Scientist: How does an antibody grip a surface where exposed aromatic rings lie among charged side chains? The rings favor greasy partners, while the charges are costly to take out of water. That is the problem posed by this bacterial cold-shock domain (CSD) protein.

The target sequence is: MASGTIKTKTEKGFGFITVPGSADVFFHNSACNGQYDNMNVGDTVTFDIVKGDKGPKAENVVAG

The starting antibody Fv, with each chain numbered sequentially, is: VH: EVQLQQSGPELVKPGASVKMSCKASGYTFTYYLMHWVKQKPGQGLEWIGFIFPEDDYTKYNEKFKGKATLTSDKSSSTAYMELSSLTSKDSAVYYCAREDIRELIVEYWGQGTTLTVSS VL: DVLMTQTPLSLPVSLGDQASISCRSSQSLVLSNGESYLEWYLQKPGQSPKLLIYKASNRASGVPDRFSGSGSGTDFTLKISRVEAEDLGVYYCFQTAKGQLTFGGGTKLEIK

A model of the two together, with the target as the first chain:
């Protein structure tokens, strides 16, 4: 369980989360349990980090 | 080297459906968006939609909702577009194009599939 | 939707001339990282589009340095410092910033 701030959120269904002291974490709307459209740049989110082929990836992303 | 190899030309009658393919090679298929673009003869480019093969998420240009259906097959690294209820207005060259989701760059295009709809 | 307006629609030139093509978008193409997501393409007859410039000003690999892109936000320019015969074709601007990809109407570069 990690926490970060939404840095970018595209109209294409993906974005990146800033985690202090770490590389940005990729997330896709499929990891947001239907809440992607209700999230905004600057929101604090919690998530699980998974290692992806192109760097860290978020799962179970929740605003809060 | 990244390559997008599209299926061959199609000649079909009005009212039919067609499914064309775009086979990707030289990269990890599931980490990039696949766009589809229409170009009528002598005219500009018109975006149809994209698919994200990792989870099959799609987004469509409103104009093409109900006309185009985008799917993918991870095991063969192939994206598909099906066009339904064809009319002469659907006659065009159709391209697939890859977008890098981290850089937001569209650089690699398929060679195009020519669709001719005639009675 | 983002409207992309290219001018001119046709640009007759002599070989060796400088050419300049304008692209304007109805909305800013700047994302939160400060970059403008505007691409320039050349399409030659019978071929797929080829990327020339990405993020407004960066030349794609293999593109000659006579091509340069400039601008940000909503106003963008492609310049060709010395037109060669291989540069003829239709140029498109194209944005990747929004949920839909949208293209300019094209500029045909041709010999007068």

Colleague: The structures and binding effects here are a model's predictions, plausible guesses rather than measurements.

Scientist: The first round is heavy-chain D55→R, in CDR-H2. The starting design has no reliable pose, so the aspartate's contacts are unknown. What's the likely effect?

Colleague: A predicted gain in binding, and the mutation is kept. Arginine lies against the target's H28, hydrogen-bonds to S30 and forms a salt bridge with E59. Its reach and positive charge probably outweigh repulsion from the target's nearby K57.

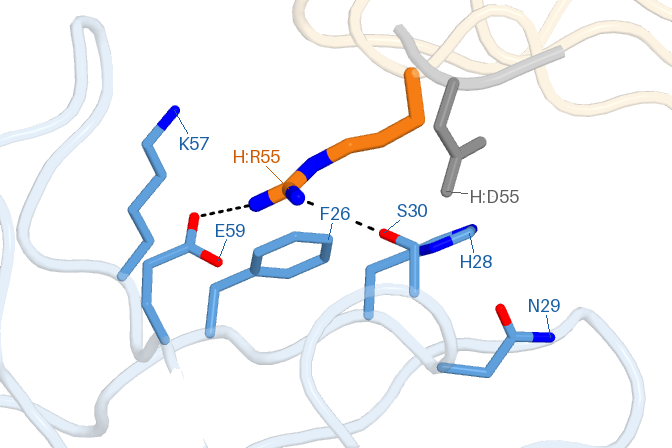
Heavy-chain D55→R near target H28, S30, K57 and E59, with the old side chain gray, the new one orange and target residues blue. Each close-up shows one of several predicted models, with close polar atoms joined by dashes; the description keeps to bonds found in a majority of the models.

Scientist: Next is heavy-chain L33→F/F50→W. The CDR-H1 leucine touches target K12 and F14, and the CDR-H2 phenylalanine touches K12. True or false: this binds less well than the best design so far.

Colleague: True, it is predicted to bind far less well. No credible pose emerges. Two larger side chains may crowd the target's K12, though neither can be blamed alone.

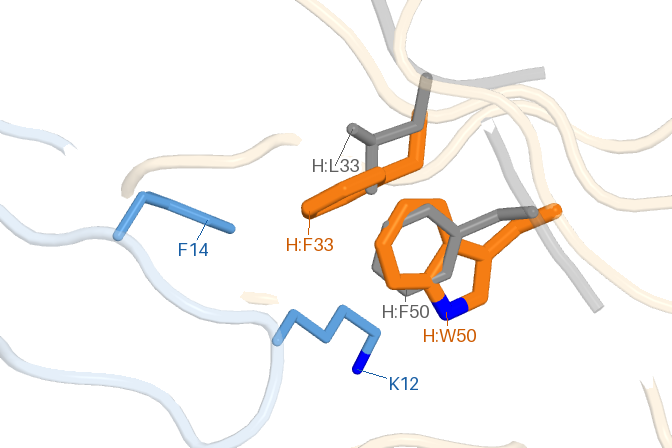
Heavy-chain L33→F/F50→W with target K12 and F14.

Scientist: Light-chain G99, in CDR-L3, hydrogen-bonds through its backbone to target E11. What verdict would you give G99→S?

Colleague: Unfavorable; predicted binding goes down, and the pose becomes uncertain. Perhaps this loop needs glycine's flexibility or small size.

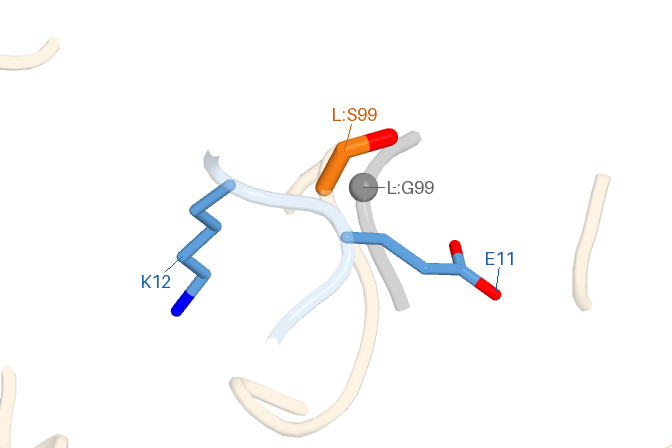
Light-chain G99→S with target E11 and K12.

Scientist: Heavy-chain R102, in CDR-H3, rests on target F16 and hydrogen-bonds to the K54 backbone. Does R102→V sacrifice binding strength?

Colleague: No, predicted strength is about the same, so arginine stays for now. Valine loses the hydrogen bond but still touches F16, suggesting that nonpolar contact does much of the work here.

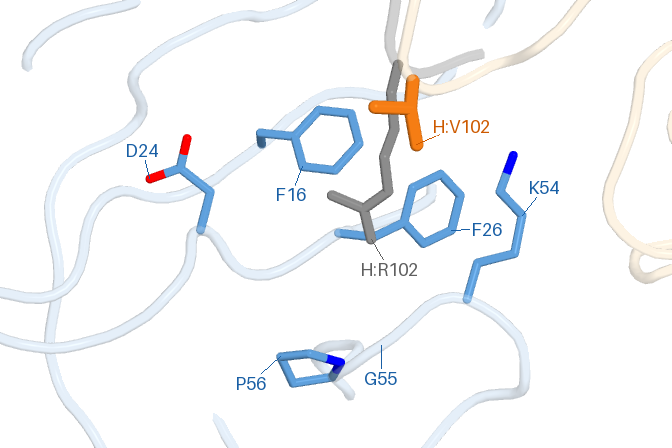
Heavy-chain R102→V with target F16, D24, F26 and K54.

Scientist: Heavy-chain E99, also in CDR-H3, lies against target K12 and forms a salt bridge with it. Is E99→T better, worse or a tie?

Colleague: Far worse in the prediction, with no dependable pose. Threonine is short and neutral, so it probably leaves that lysine's charge without a partner.

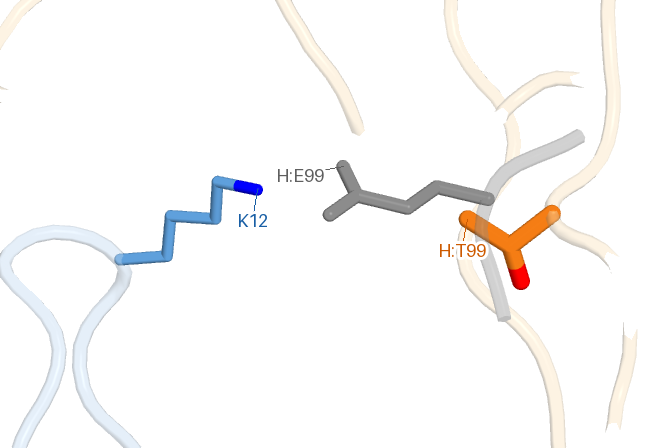
Heavy-chain E99→T, laid onto the earlier design's pose, with target K12.

Scientist: Heavy-chain Y31, in CDR-H1, sits against target D53 and K54. Could Y31→S boost affinity?

Colleague: Yes, it is predicted to boost binding greatly, and it is carried forward. Serine still touches K54, and other heavy-chain residues join in: T28 meets target D53, Y32 meets K54, and D100 forms a salt bridge with K54. The bulky ring may have been holding this target loop away from better partners.

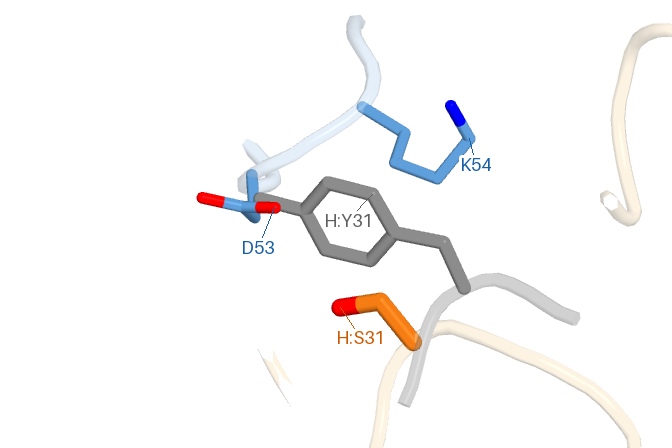
Heavy-chain Y31→S with target D53 and K54.

Scientist: Heavy-chain R55 engages target H28, S30 and E59, close to K57. What would you expect from R55→N?

Colleague: A large loss in predicted binding, and the model cannot settle on a pose. Asparagine is uncharged and presumably too short to reach E59.

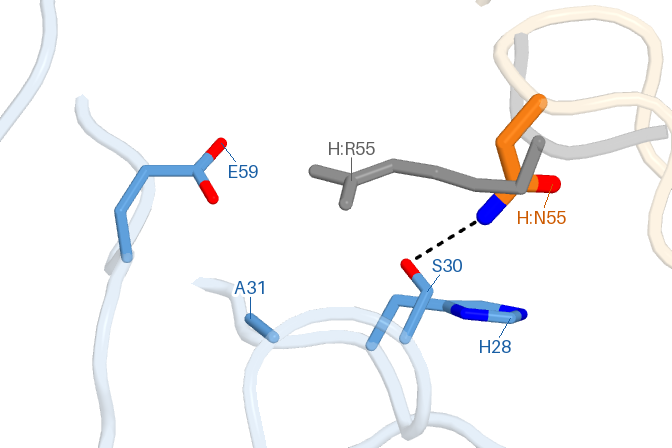
Heavy-chain R55→N with target H28, S30, A31 and E59.

Scientist: Now heavy-chain I101→M/R102→W. The isoleucine touches target F14 and F26. The arginine by now touches F16, K54 and G55, and hydrogen-bonds to the backbones of D24, K54 and P56. True or false: binding falls below the best design so far.

Colleague: False; it is predicted to bind better, and both mutations are kept. Methionine retains F14 and F26, while tryptophan gives up the hydrogen bonds and spans F16, F26 and K54. A flexible chain beside a broad ring plausibly covers the aromatic patch better, but the credit belongs to the pair.

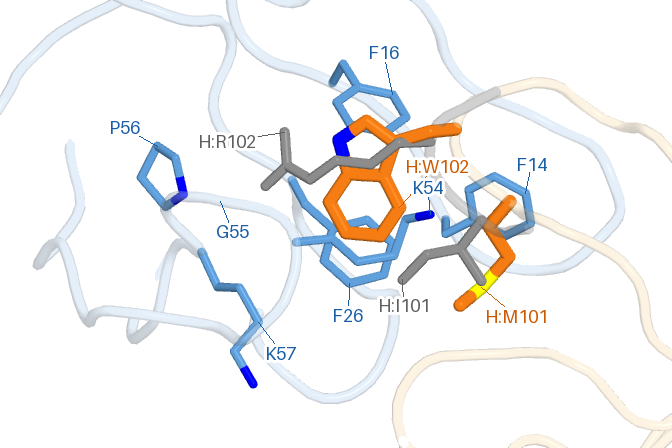
Heavy-chain I101→M/R102→W with target F14, F16, F26 and K54.

Scientist: Heavy-chain L33 now only grazes target K12 and F14, while heavy-chain F52, in CDR-H2, rests on F26 and H28. Your verdict on L33→I/F52→H?

Colleague: Strongly unfavorable; predicted binding drops. Isoleucine settles against F14 and histidine hydrogen-bonds to H28, but the packing of position 52 on F26 is gone. A polar ring may suit that spot poorly, although isoleucine could contribute too.

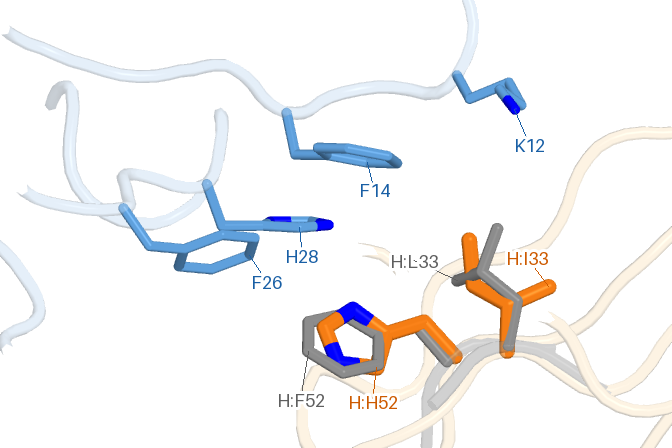
Heavy-chain L33→I/F52→H with target K12, F14, F26 and H28.

Scientist: Heavy-chain F50 touches target K12, and heavy-chain F52 touches F26 and H28. Does F50→Y/F52→Y cost binding strength?

Colleague: Yes, a great deal in the prediction. Yet both rings keep their partners, heavy-chain Y50 adds a hydrogen bond to the target's K12 backbone, and heavy-chain Y57 adds one to N29. The contacts don't explain the loss; burying hydroxyl groups may cost more than these bonds repay.

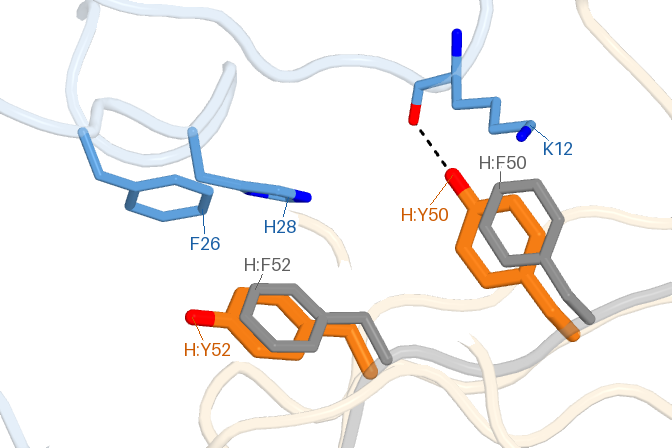
Heavy-chain F50→Y/F52→Y with target K12, F26 and H28.

Scientist: Heavy-chain R55→N comes up again, now with the new CDR-H3. The arginine still engages target H28, S30 and E59. Better, worse or tie?

Colleague: Worse, as modelled, though this time a pose holds. Asparagine hydrogen-bonds to H28 and S30, and heavy-chain S31 gains a bond to target D53. But the E59 salt bridge disappears and heavy-chain F52 leaves target F26. Neutral hydrogen bonds seem an incomplete substitute for arginine.

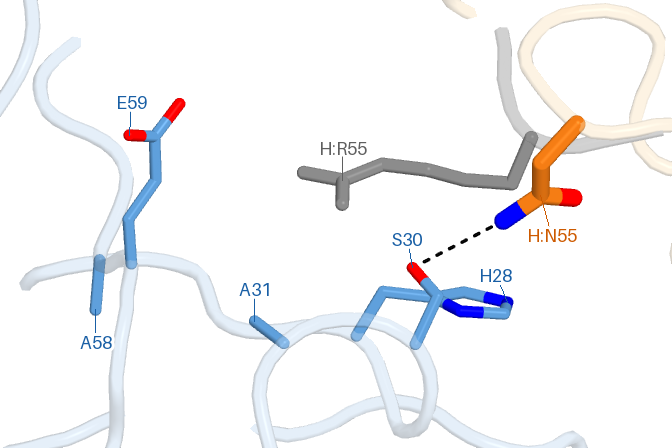
Heavy-chain R55→N with target H28, S30, A31 and E59.

Scientist: Take heavy-chain R55→I/M101→I, with the arginine on target H28, S30 and E59 and the methionine on F14 and F26. Could that raise affinity?

Colleague: No, predicted binding falls sharply, and no trustworthy pose remains. Isoleucine was workable at 101 earlier, so I suspect position 55, where it can supply neither charge nor a side-chain hydrogen bond. This pair can't prove that.

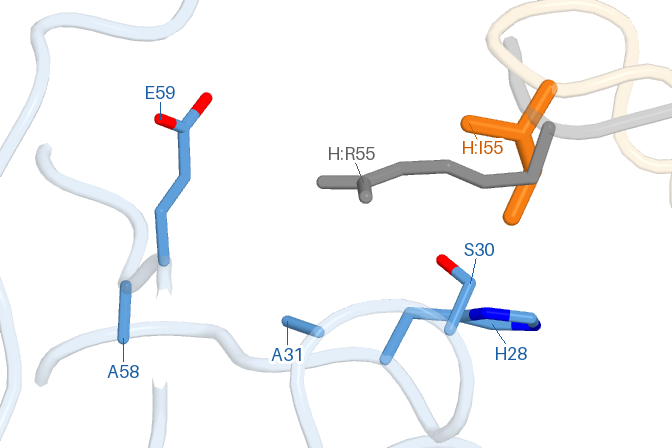
Heavy-chain R55→I with target H28, S30, A31 and E59.

Scientist: Heavy-chain E54, in CDR-H2, forms a salt bridge with target K57, and light-chain L101, in CDR-L3, lies against target K12. What's the likely effect of heavy-chain E54→G/light-chain L101→S?

Colleague: The model predicts a loss in binding. Glycine makes no lasting contact, and serine only brushes K12. Either the missing charge pair or the reduced cover over the lysine's hydrocarbon stem could be responsible.

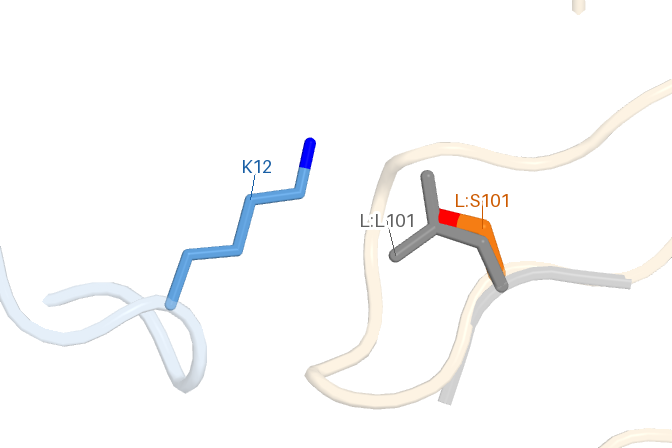
Light-chain L101→S with target K12.

Scientist: Light-chain K98, in CDR-L3, leans on target E11. True or false: K98→G weakens binding.

Colleague: False; it is predicted to bind about as well, and the best design so far stands. Glycine makes a backbone hydrogen bond to target K12. Either that compensates, or the lysine, which has no salt bridge to E11, contributes little.

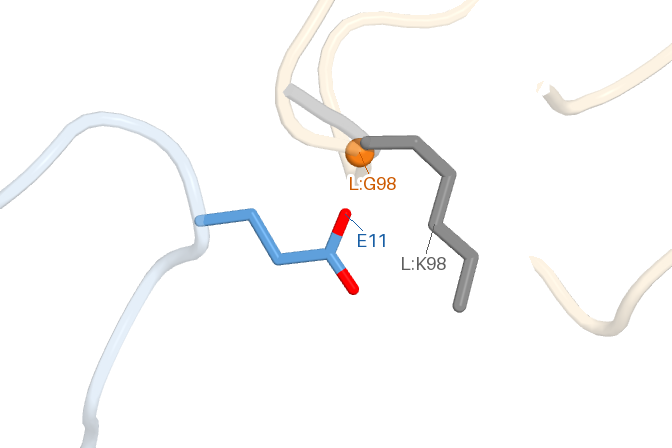
Light-chain K98→G with target E11.

Scientist: How do you judge heavy-chain F52→Y/light-chain G99→S? The phenylalanine sits on target F26 and H28, and the glycine's backbone bonds to E11.

Colleague: Unfavorable; computed binding goes down. Those contacts survive, serine adds packing and another hydrogen bond with E11, and heavy-chain R55 presses on target S30, so the contacts offer no explanation. G99→S hurt an earlier design by itself, so the tyrosine need not be the cause.

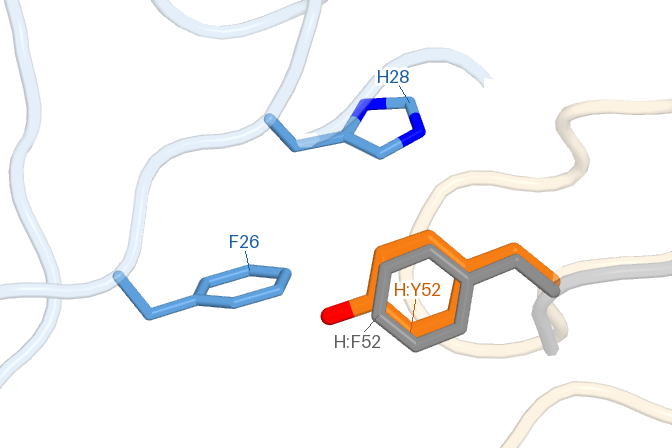
Heavy-chain F52→Y with target F26 and H28.

Scientist: Light-chain N33, in CDR-L1, has no stable contact with the target. Does N33→D give up any strength?

Colleague: No, predicted strength is essentially preserved, and the mutation is not adopted. Aspartate finds no partner either, probably because it lies too far from the target.

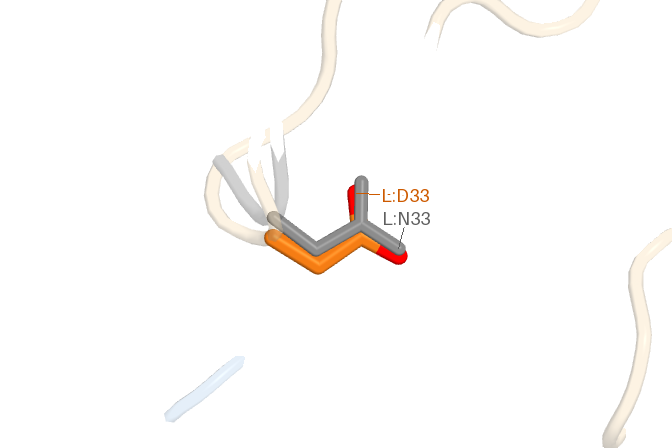
Light-chain N33→D, with no target residue close enough to draw.

Scientist: Then heavy-chain R55→N/light-chain G99→A, where the arginine engages target H28, S30 and E59, and the glycine bonds to E11. Better, worse or tie?

Colleague: Predicted to be far worse. Asparagine bonds to H28 and S30 but not E59. Alanine keeps the backbone bond and touches E11, and heavy-chain W102 reaches target G55. However, heavy-chain Y32 loses its hydrogen bond to target K54, and heavy-chain F52 slips off F26. R55→N alone cost less in this design, which suggests that even a methyl group at light-chain 99 adds strain.

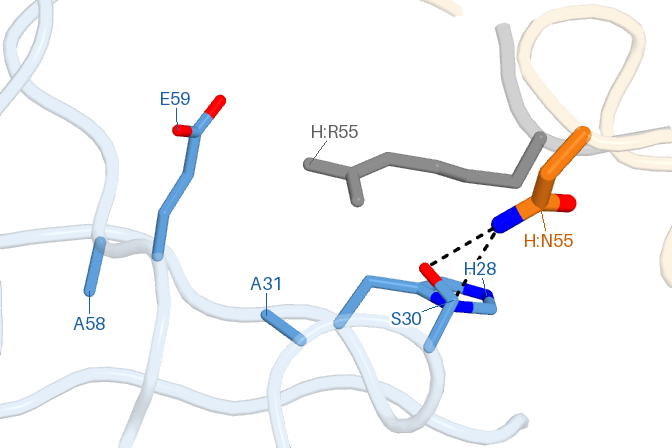
Heavy-chain R55→N with target H28, S30, A31 and E59.

Scientist: Which design comes out best overall?

Colleague: The one carrying heavy-chain Y31→S/D55→R/I101→M/R102→W. It is predicted to bind far better than the start, with moderate confidence in its interface.

Its sequence is: VH: EVQLQQSGPELVKPGASVKMSCKASGYTFTSYLMHWVKQKPGQGLEWIGFIFPERDYTKYNEKFKGKATLTSDKSSSTAYMELSSLTSKDSAVYYCAREDMWELIVEYWGQGTTLTVSS VL: DVLMTQTPLSLPVSLGDQASISCRSSQSLVLSNGESYLEWYLQKPGQSPKLLIYKASNRASGVPDRFSGSGSGTDFTLKISRVEAEDLGVYYCFQTAKGQLTFGGGTKLEIK

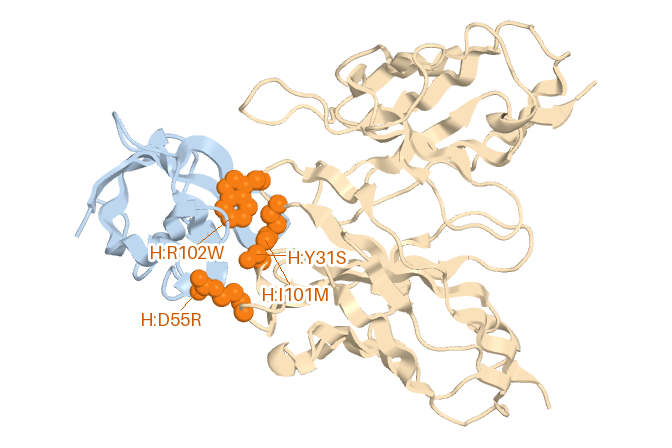
The final complex, with the target pale blue, the binder pale orange and side chains that differ from the start as orange spheres.

Scientist: So what does this target want from a binder?

Colleague: The predictions favor nonpolar cover for its aromatic center, with matched charges around it. Heavy-chain F52, M101, W102 and L104 together cover target F14, F16, F26 and H28. Heavy-chain R55 supplies a long, positive side chain for target E59, while heavy-chain E99, D100 and E54 supply acids for target K12, K54 and K57 respectively. Of these charges, R55 and E99 have the most direct support.

They also favor a small residue at heavy-chain 31, beside target D53 and K54, and glycine at light-chain 99, beside E11. Light-chain 33 and 98 look more tolerant. Avoid removing the charge at heavy-chain 55 or 99, and be wary of added bulk or polarity around heavy-chain 33, 50 and 52, although those were only changed in pairs. Extra hydrogen bonds alone are a poor guide to predicted binding here.